# Designing a minibinder against Thioesterase-3

The target was Thioesterase-3 from Halomonas, possibly a single domain of the protein. Its site comprised helical and strand surfaces with adjoining loops.

Target sequence: MDHRVARSTVRVRGFHLDGYAHVNNARYLEFLEEGRWAYFEQQFDLAALFNEGLAVVAVNLNINYRRAAVMNDELEILTSLSAINHRSAVMHQAIHRVVDGKRIADADFTFMLLDTRSGRTMAIEQKLREILVPLVLARNALQG

Starting binder, 64 residues: SPIEPVILRVEAGPDDDNPDGILIRGTIDRPPEAGPLTWEEILELYERLGAMVSEEQAKQRRRR

In silico complex, binder last:
Amino acid sequence: MDHRVARSTVRVRGFHLDGYAHVNNARYLEFLEEGRWAYFEQQFDLAALFNEGLAVVAVNLNINYRRAAVMNDELEILTSLSAINHRSAVMHQAIHRVVDGKRIADADFTFMLLDTRSGRTMAIEQKLREILVPLVLARNALQG
Amino acid sequence: SPIEPVILRVEAGPDDDNPDGILIRGTIDRPPEAGPLTWEEILELYERLGAMVSEEQAKQRRRR
């Protein structure tokens, strides 16, 4: 797998389901968030980032729900960086059902970097840009 | 120009990439200069997206 892609998996359990035996839509948001954490853990030293007072803050969420998941589905969440702007970046995420490859959901998560000591957002320049630009993949890289 | 307000949209429609499915799309957008999304804004998107998904799931269960 491309090192610029983070992969996480989840097995749908009873506690994920609503009263109609489908995955609760709040759970998809949790799966996507866990995928973003997996991405940051894979690509960065999270302890060092936290010690320097750096935080990720959302400025746009675009979430597409395409298909319901049911008990015992195994879901694969793929996450990669898809764009870098002057003050923001975009992660693209896709959720597939492992058994048949069907797309369950996908999302674009636009974020900024916050310096928690000053409370100000940061431009993505110089060292930050040198770290992030090599990680960028086109959104269609996650279609499988 | 003045900073535009948060845009919150939730919509359903055909899924060009998945013809046998539905697409329910949720978007919340804030101009970068206005600062990060608040928890309240994110929760509003969550609630609206969830409501539309739940309604669509209920329709499909009634048809089966």
């Amino acid at each position: 797998m491309d090192h610029r892609v983070a992969r996480s998996t989840v097995r749908v359990r009873g506690f994920h389901l609503d009263g109609y035996a489908h995955v609760n839509n709040a759970r998809y948001l949790e799966f996507l968030e866990e995928g973003r954490w997996a991405y940051f853990e894979q690509q960065f030293d999270l302890a060092a980032l936290f010690n320097e007072g750096l935080a990720v803050v959302a400025v746009n969420l675009n979430i597409n729900y395409r298909r319901a998941a049911v008990m015992n589905d195994e879901l694969e969440i793929l996450t990669s960086l898809s764009a870098i702007n002057h003050r923001s970046a975009v992660m693209h995420q896709a959720i597939h059902r492992v058994v048949d490859g069907k797309r369950i959901a996908d999302a674009d998560f636009t974020f900024m970097l916050l310096d928690t000591r000053s409370g100000r957002t940061m431009a993505i320049e110089q060292k930050l840009r040198e770290i992030l630009v090599p990680l960028v993949l086109a959104r269609n890289a996650l279609q499988g | 120009s003045p900073i535009e307000p948060v845009i919150l949209r939730v919509e359903a429609g055909p899924d060009d990439d998945n013809p046998d499915g539905i697409l329910i799309r949720g978007t919340i957008d804030r101009p970068p200069e206005a600062g990060p999304l608040t928890w309240e804004e994110i929760l509003e998107l969550y609630e609206r997206l969830g409501a539309m998904v739940s309604e669509e799931q209920a329709k499909q269960r009634r048809r089966r």

All structures and binding effects here were computed, not measured, and may be mistaken. Target residues are labelled as such, and all others belong to the binder. The reference means the best design so far, initially the starting binder, which had no reliable placement on the target.

## The binder's second strand and nearby loops

The first mutant, with valine in place of Leu23, threonine in place of Arg25, glutamate in place of Ile28 and tyrosine in place of Leu37, ranked lower. Neither it nor the reference docked convincingly, so contacts offered no explanation.

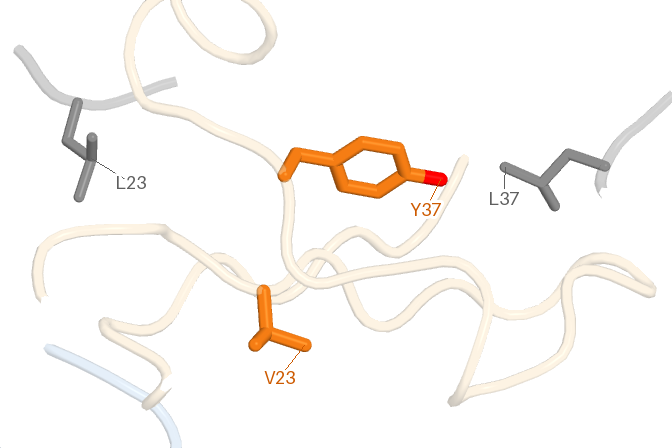
Tyrosine at 37 and valine at 23, with the old binder overlaid on the new pose (old side chains gray, new orange; target residues, blue elsewhere, are too distant to appear). Each close-up shows one of several predicted models, with close polar atoms joined by dashes; the text goes by what most predictions agree on, which may be fewer bonds.

Glycine in place of Arg25, tyrosine in place of Gly26, glutamine in place of Thr27 and leucine in place of Arg61 weakened predicted binding. These strand and helix substitutions left the pose unresolved.

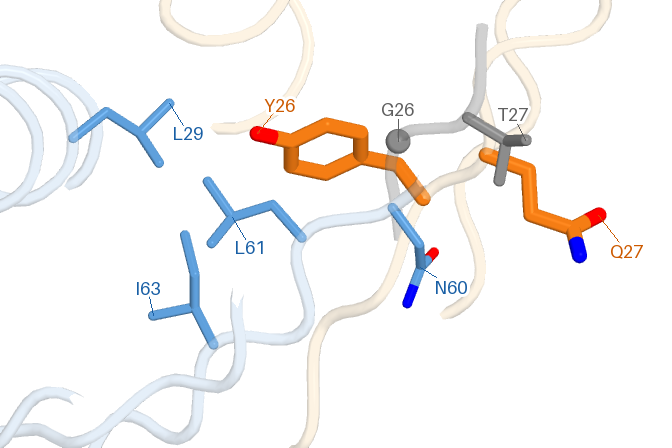
Tyrosine at 26 and glutamine at 27 near target Leu29, Asn60, Leu61 and Ile63, with the old binder overlaid.

With tyrosine in place of Asn18, proline in place of Asp29 and methionine in place of Leu49, predicted affinity was lower. Proline can disrupt a strand, but no dependable pose supported that explanation.

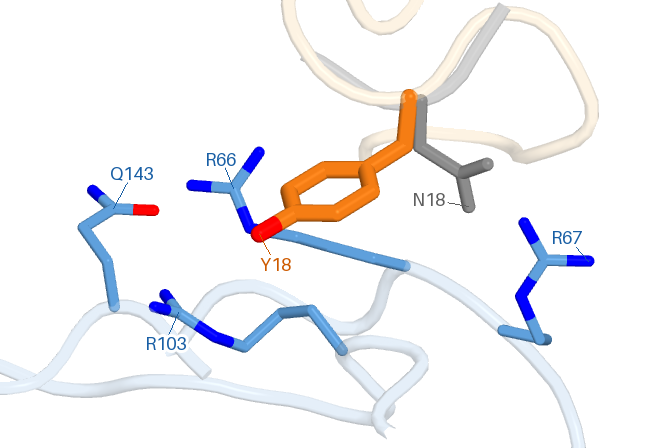
Tyrosine at 18 with target Arg66 and Arg67.

Phenylalanine in place of both Leu23 and Ile42, plus histidine in place of Ser54, ranked lower. With these rings added to the loop and helix, placement remained uncertain.

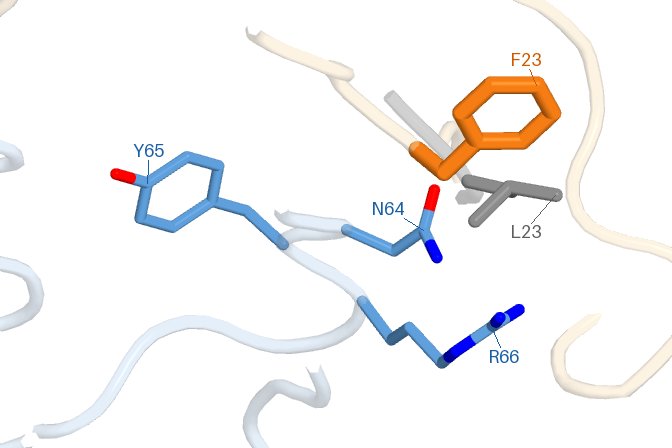
Phenylalanine at 23 with target Asn64, Tyr65 and Arg66.

Valine in place of Ile7, alanine in place of Gly21 and proline in place of Leu23 made predicted binding far stronger. A defined pose emerged, although Ala21 only grazed target Arg66, Pro23 brushed target Tyr65, and Val7 made no lasting contact. Proline may have stiffened the loop entering the second strand, but no substitution was tested alone. This mutant became the reference.

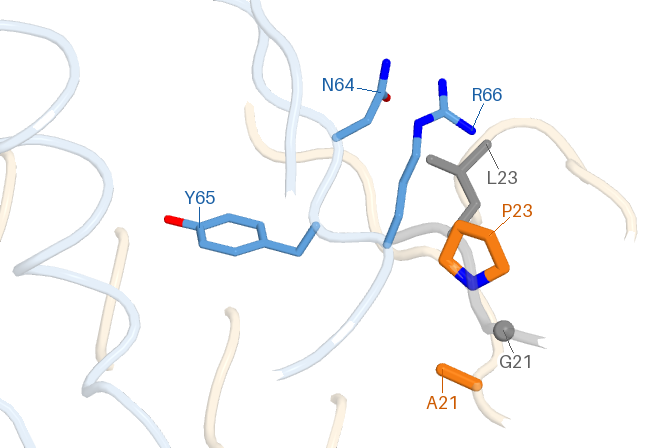
Proline at 23 and alanine at 21 with target Asn64, Tyr65 and Arg66.

## The helical face and the paired strands

A mutant with serine in place of Gly13, valine in place of Ile24 and lysine in place of Tyr46 ranked far lower. Tyr46 had rested against target Leu29, Glu30 and Glu33 and hydrogen-bonded to target Glu33 and Arg36. Lysine still met target Leu29 and formed a salt bridge with target Glu33, but probably could not replace the ring's broad contact. Several loop contacts also vanished, while Val24 preserved the backbone bond to target Tyr65.

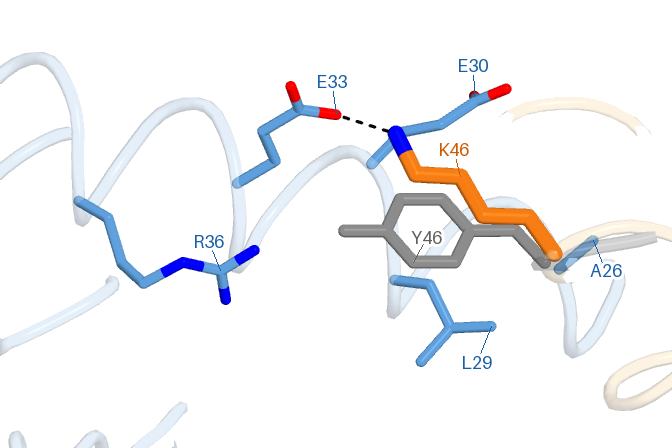
Lysine at 46 with target Leu29, Glu30, Glu33 and Arg36.

Glutamate in place of Asn18, asparagine in place of Gly26, valine in place of Ile28 and alanine in place of Leu49 made binding far less likely, by the model. No reliable pose remained. Gly26 and Ile28 had paired with the backbone of target Ile63 and Leu61, while Asn18 met target Arg67 and Leu49 met target Leu29, so several regions could have suffered.

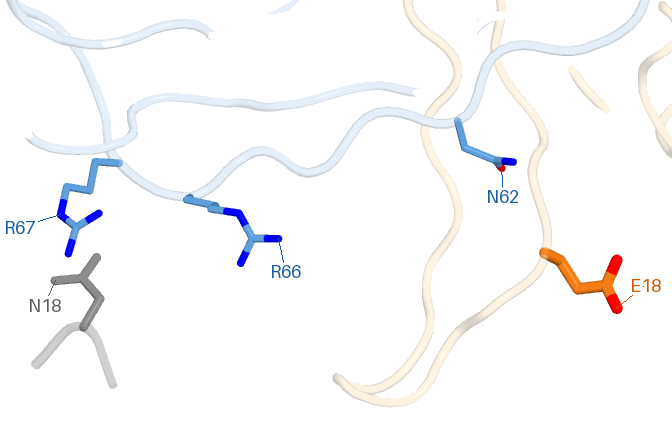
Glutamate at 18, overlaid on the reference pose, with target Arg66 and Arg67.

With alanine in place of Thr27, serine in place of Asp29 and leucine in place of Ile42, predicted affinity was much lower. Placement became uncertain. Alanine lacks the hydroxyl that Thr27 offered target Asn62, and the other two positions had made only glancing contacts, but the cause was not isolated.

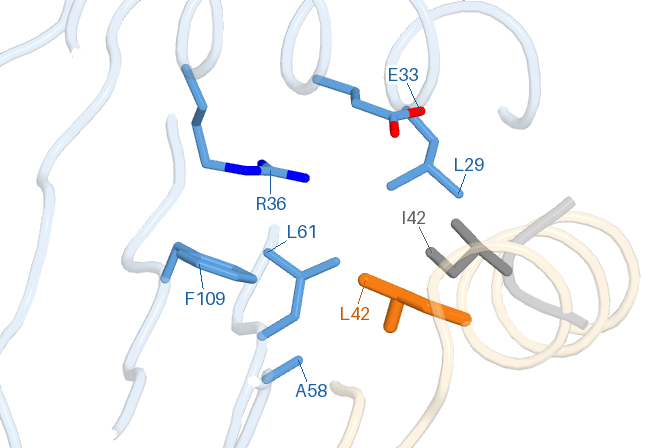
Leucine at 42 with target Leu29, Glu33 and Arg36.

Leucine in place of Ile28, asparagine in place of Gly35, glycine in place of Glu47 and isoleucine in place of Val53 greatly weakened predicted binding. Leu28 kept the backbone bond to target Leu61 but lost the packing against it. The salt bridge from position 47 to target Arg27 also went, as did packing between position 53 and target Tyr65. These losses plausibly added up.

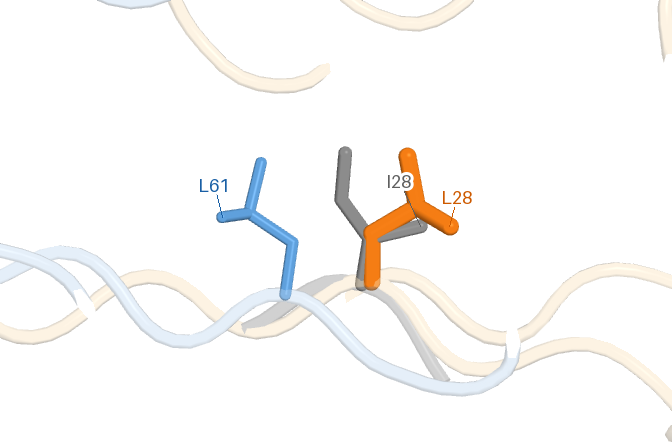
Leucine at 28 with target Leu61.

Histidine in place of Ile24, valine in place of Pro32 and isoleucine in place of Leu49 were expected to make a far weaker binder. His24 retained the backbone bond to target Tyr65, and Val32 still met target Met112, but Ile49 scarcely reached target Leu29. Poorer helix packing may have contributed, along with lost contacts from Pro14 and Arg61.

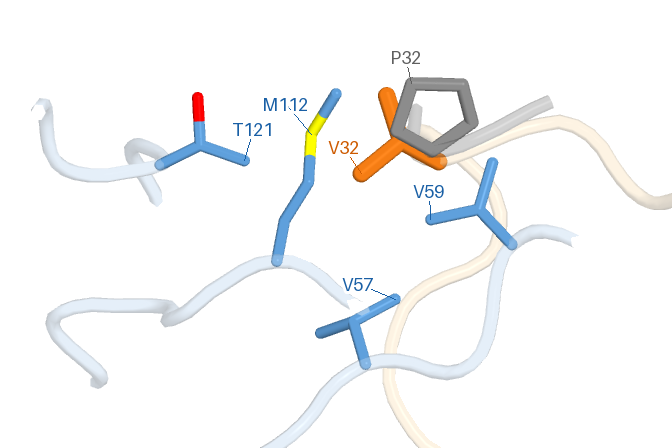
Valine at 32 with target Val57, Val59 and Met112.

Phenylalanine in place of Ile28, tyrosine in place of Trp39, aspartate in place of Glu47 and valine in place of Arg61 left predicted affinity about unchanged. Phe28 spread across target Ala58, Asn60 and Leu61, and Asp47 kept the salt bridge to target Arg27. The broader strand contact perhaps offset packing lost at positions 39 and 61. The reference was retained.

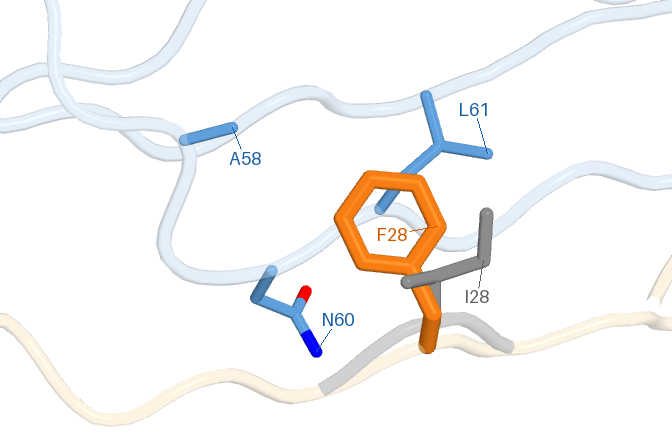
Phenylalanine at 28 with target Ala58, Asn60 and Leu61.

The mutant carrying histidine in place of Arg25, tyrosine in place of Asp29, tryptophan in place of Glu47 and asparagine in place of Gln57 ranked far lower. It could not be placed reliably. Tryptophan removed the charge facing target Arg27, and the shorter Asn57 may have fallen short of target Asn25.

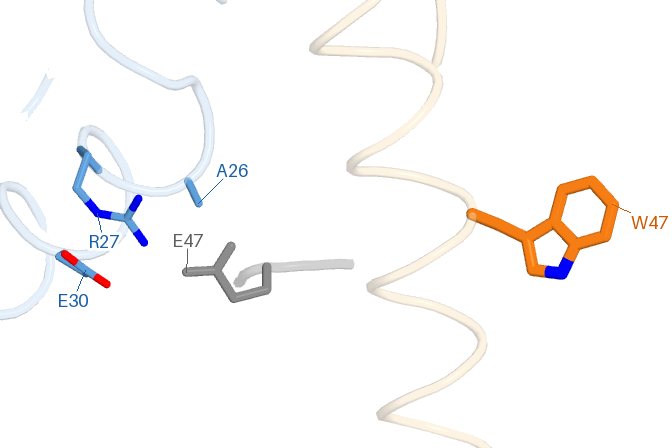
Tryptophan at 47, overlaid on the reference pose, with target Ala26, Arg27 and Glu30.

## Along the strand and its flanks

With leucine in place of Gly13, aspartate in place of Asn18, isoleucine in place of Arg30 and threonine in place of Ile42, predicted binding was stronger. Leu13 gained packing against target Asn64, and Asp18 added a salt bridge to target Arg67. Ile30 lost a hydrogen bond to target Ala58 but kept the packing there and the backbone pairing with target Val59. Thr42 made no persistent contact. The gains apparently outweighed the losses, which included the salt bridge from Asp16 to target Arg66. All four substitutions entered the reference.

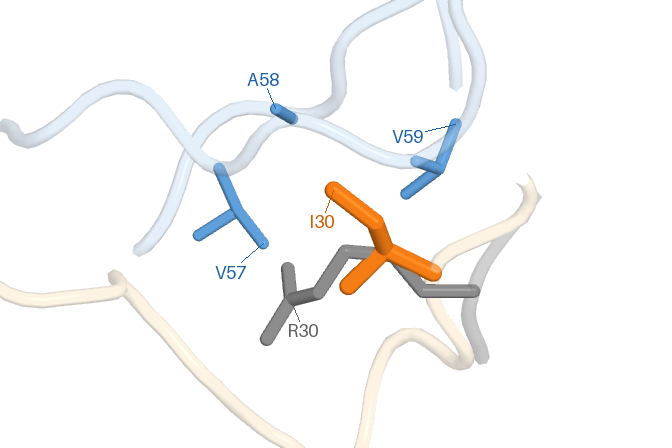
Isoleucine at 30 with target Val57, Ala58 and Val59.

Glutamate in place of Asp17, aspartate in place of Gly26 and methionine in place of Asp29 sharply lowered predicted affinity. The pose became unreliable. A side chain at 26 may have crowded the paired strands, and methionine gave up the carboxylate that had bonded to target Asn60.

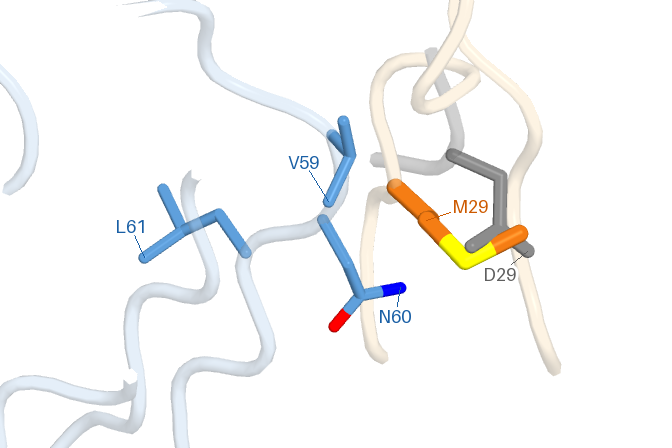
Methionine at 29, overlaid on the reference pose, with target Val59, Asn60 and Leu61.

Serine in place of Thr27, with glutamine in place of both Ile30 and Leu43, ranked about level with the reference and was not adopted. Gln30 preserved the strand contacts, and Gln43 traded packing for a hydrogen bond to target Glu30. Ser27 lost the hydrogen bond to target Asn62, suggesting that this bond was dispensable here.

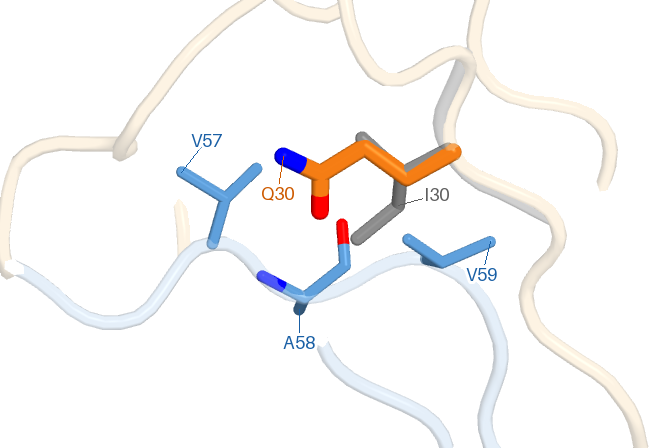
Glutamine at 30 with target Val57, Ala58 and Val59.

## The helix and strand side by side

Tyrosine in place of Leu13, histidine in place of Arg25, tryptophan in place of Pro32 and isoleucine in place of Tyr46 gave weaker predicted binding. Tyr13 and His25 formed hydrogen bonds, and Trp32 lay against target Met112 and Thr121. Ile46 still packed against the target helix but lacked tyrosine's bonds to target Glu33 and Arg36, a loss that may have outweighed those gains.

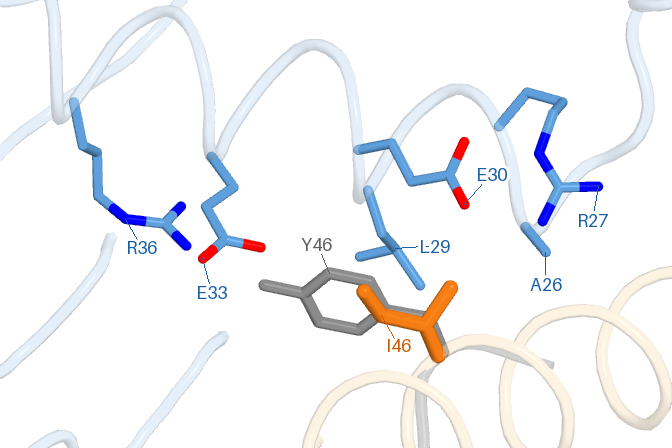
Isoleucine at 46 with target Leu29, Glu30, Glu33 and Arg36.

Given glutamine in place of Arg25, tyrosine in place of Gly26 and asparagine in place of Gln57, the design was far less likely to bind, by the model. It had no trustworthy pose. Bulk opposite target Ile63 was again a possible cause, as was shortening the side chain that reached target Asn25.

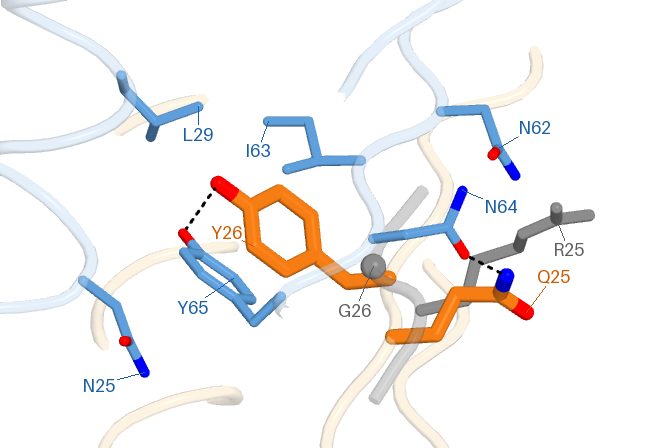
Tyrosine at 26 and glutamine at 25 with target Leu29, Asn62, Ile63 and Tyr65.

Leucine in place of Thr27 and tyrosine in place of both Gly50 and Gln57 left predicted affinity much lower. Leu27 packed against target Asn62 without hydrogen bonding, and Tyr50 covered target Asn24, Asn25 and Ala26. Positions 54 and 57 lost their bonds to target Asn25, and Glu47 its bridge to target Arg27, suggesting that the rings displaced the helix.

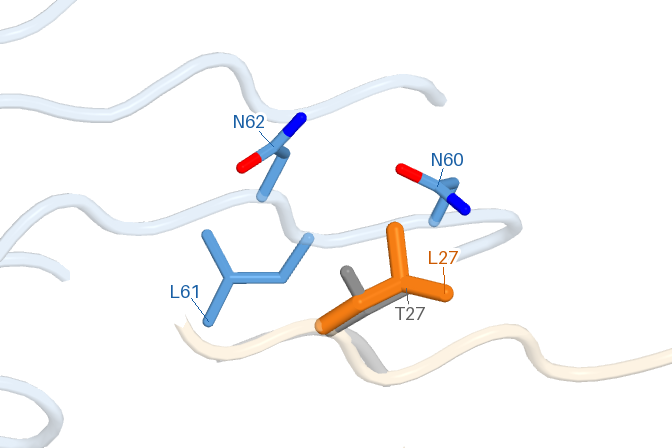
Leucine at 27 with target Asn60, Leu61 and Asn62.

## The whole interface

The best design carried Val7, Leu13, Asp18, Ala21, Pro23, Ile30 and Thr42. It ranked far higher than the start and had a confidently modelled interface.

Final sequence: SPIEPVVLRVEALPDDDDPDAIPIRGTIDIPPEAGPLTWEETLELYERLGAMVSEEQAKQRRRR

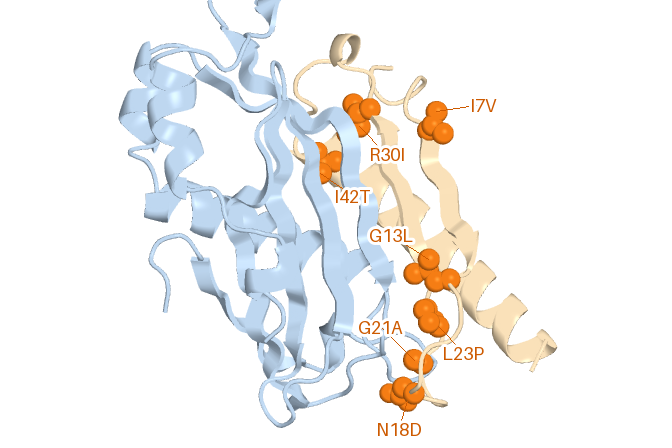
The final complex, target pale blue and binder pale orange, with side chains that differ from the start as orange spheres.

The predictions favored a binder strand whose positions 24, 26, 28 and 30 paired with the backbone of target Tyr65, Ile63, Leu61 and Val59. Since substitutions came in groups, side-chain preferences remain inferences: glycine at 26, isoleucine or phenylalanine at 28, and some latitude at 30. In the loops, the favored combination was proline at 23, leucine at 13 against target Asn64, and aspartate at 18 facing target Arg67.

On the helix, the predictions favored tyrosine at 46 for packing and hydrogen bonds, an acid at 47 for target Arg27, leucine at 49 against target Leu29, and Val53, Ser54 and Gln57 around target Asn25. They argued against adding a side chain at 26, removing the charge at 47, or crowding positions 50 and 57 with aromatic rings.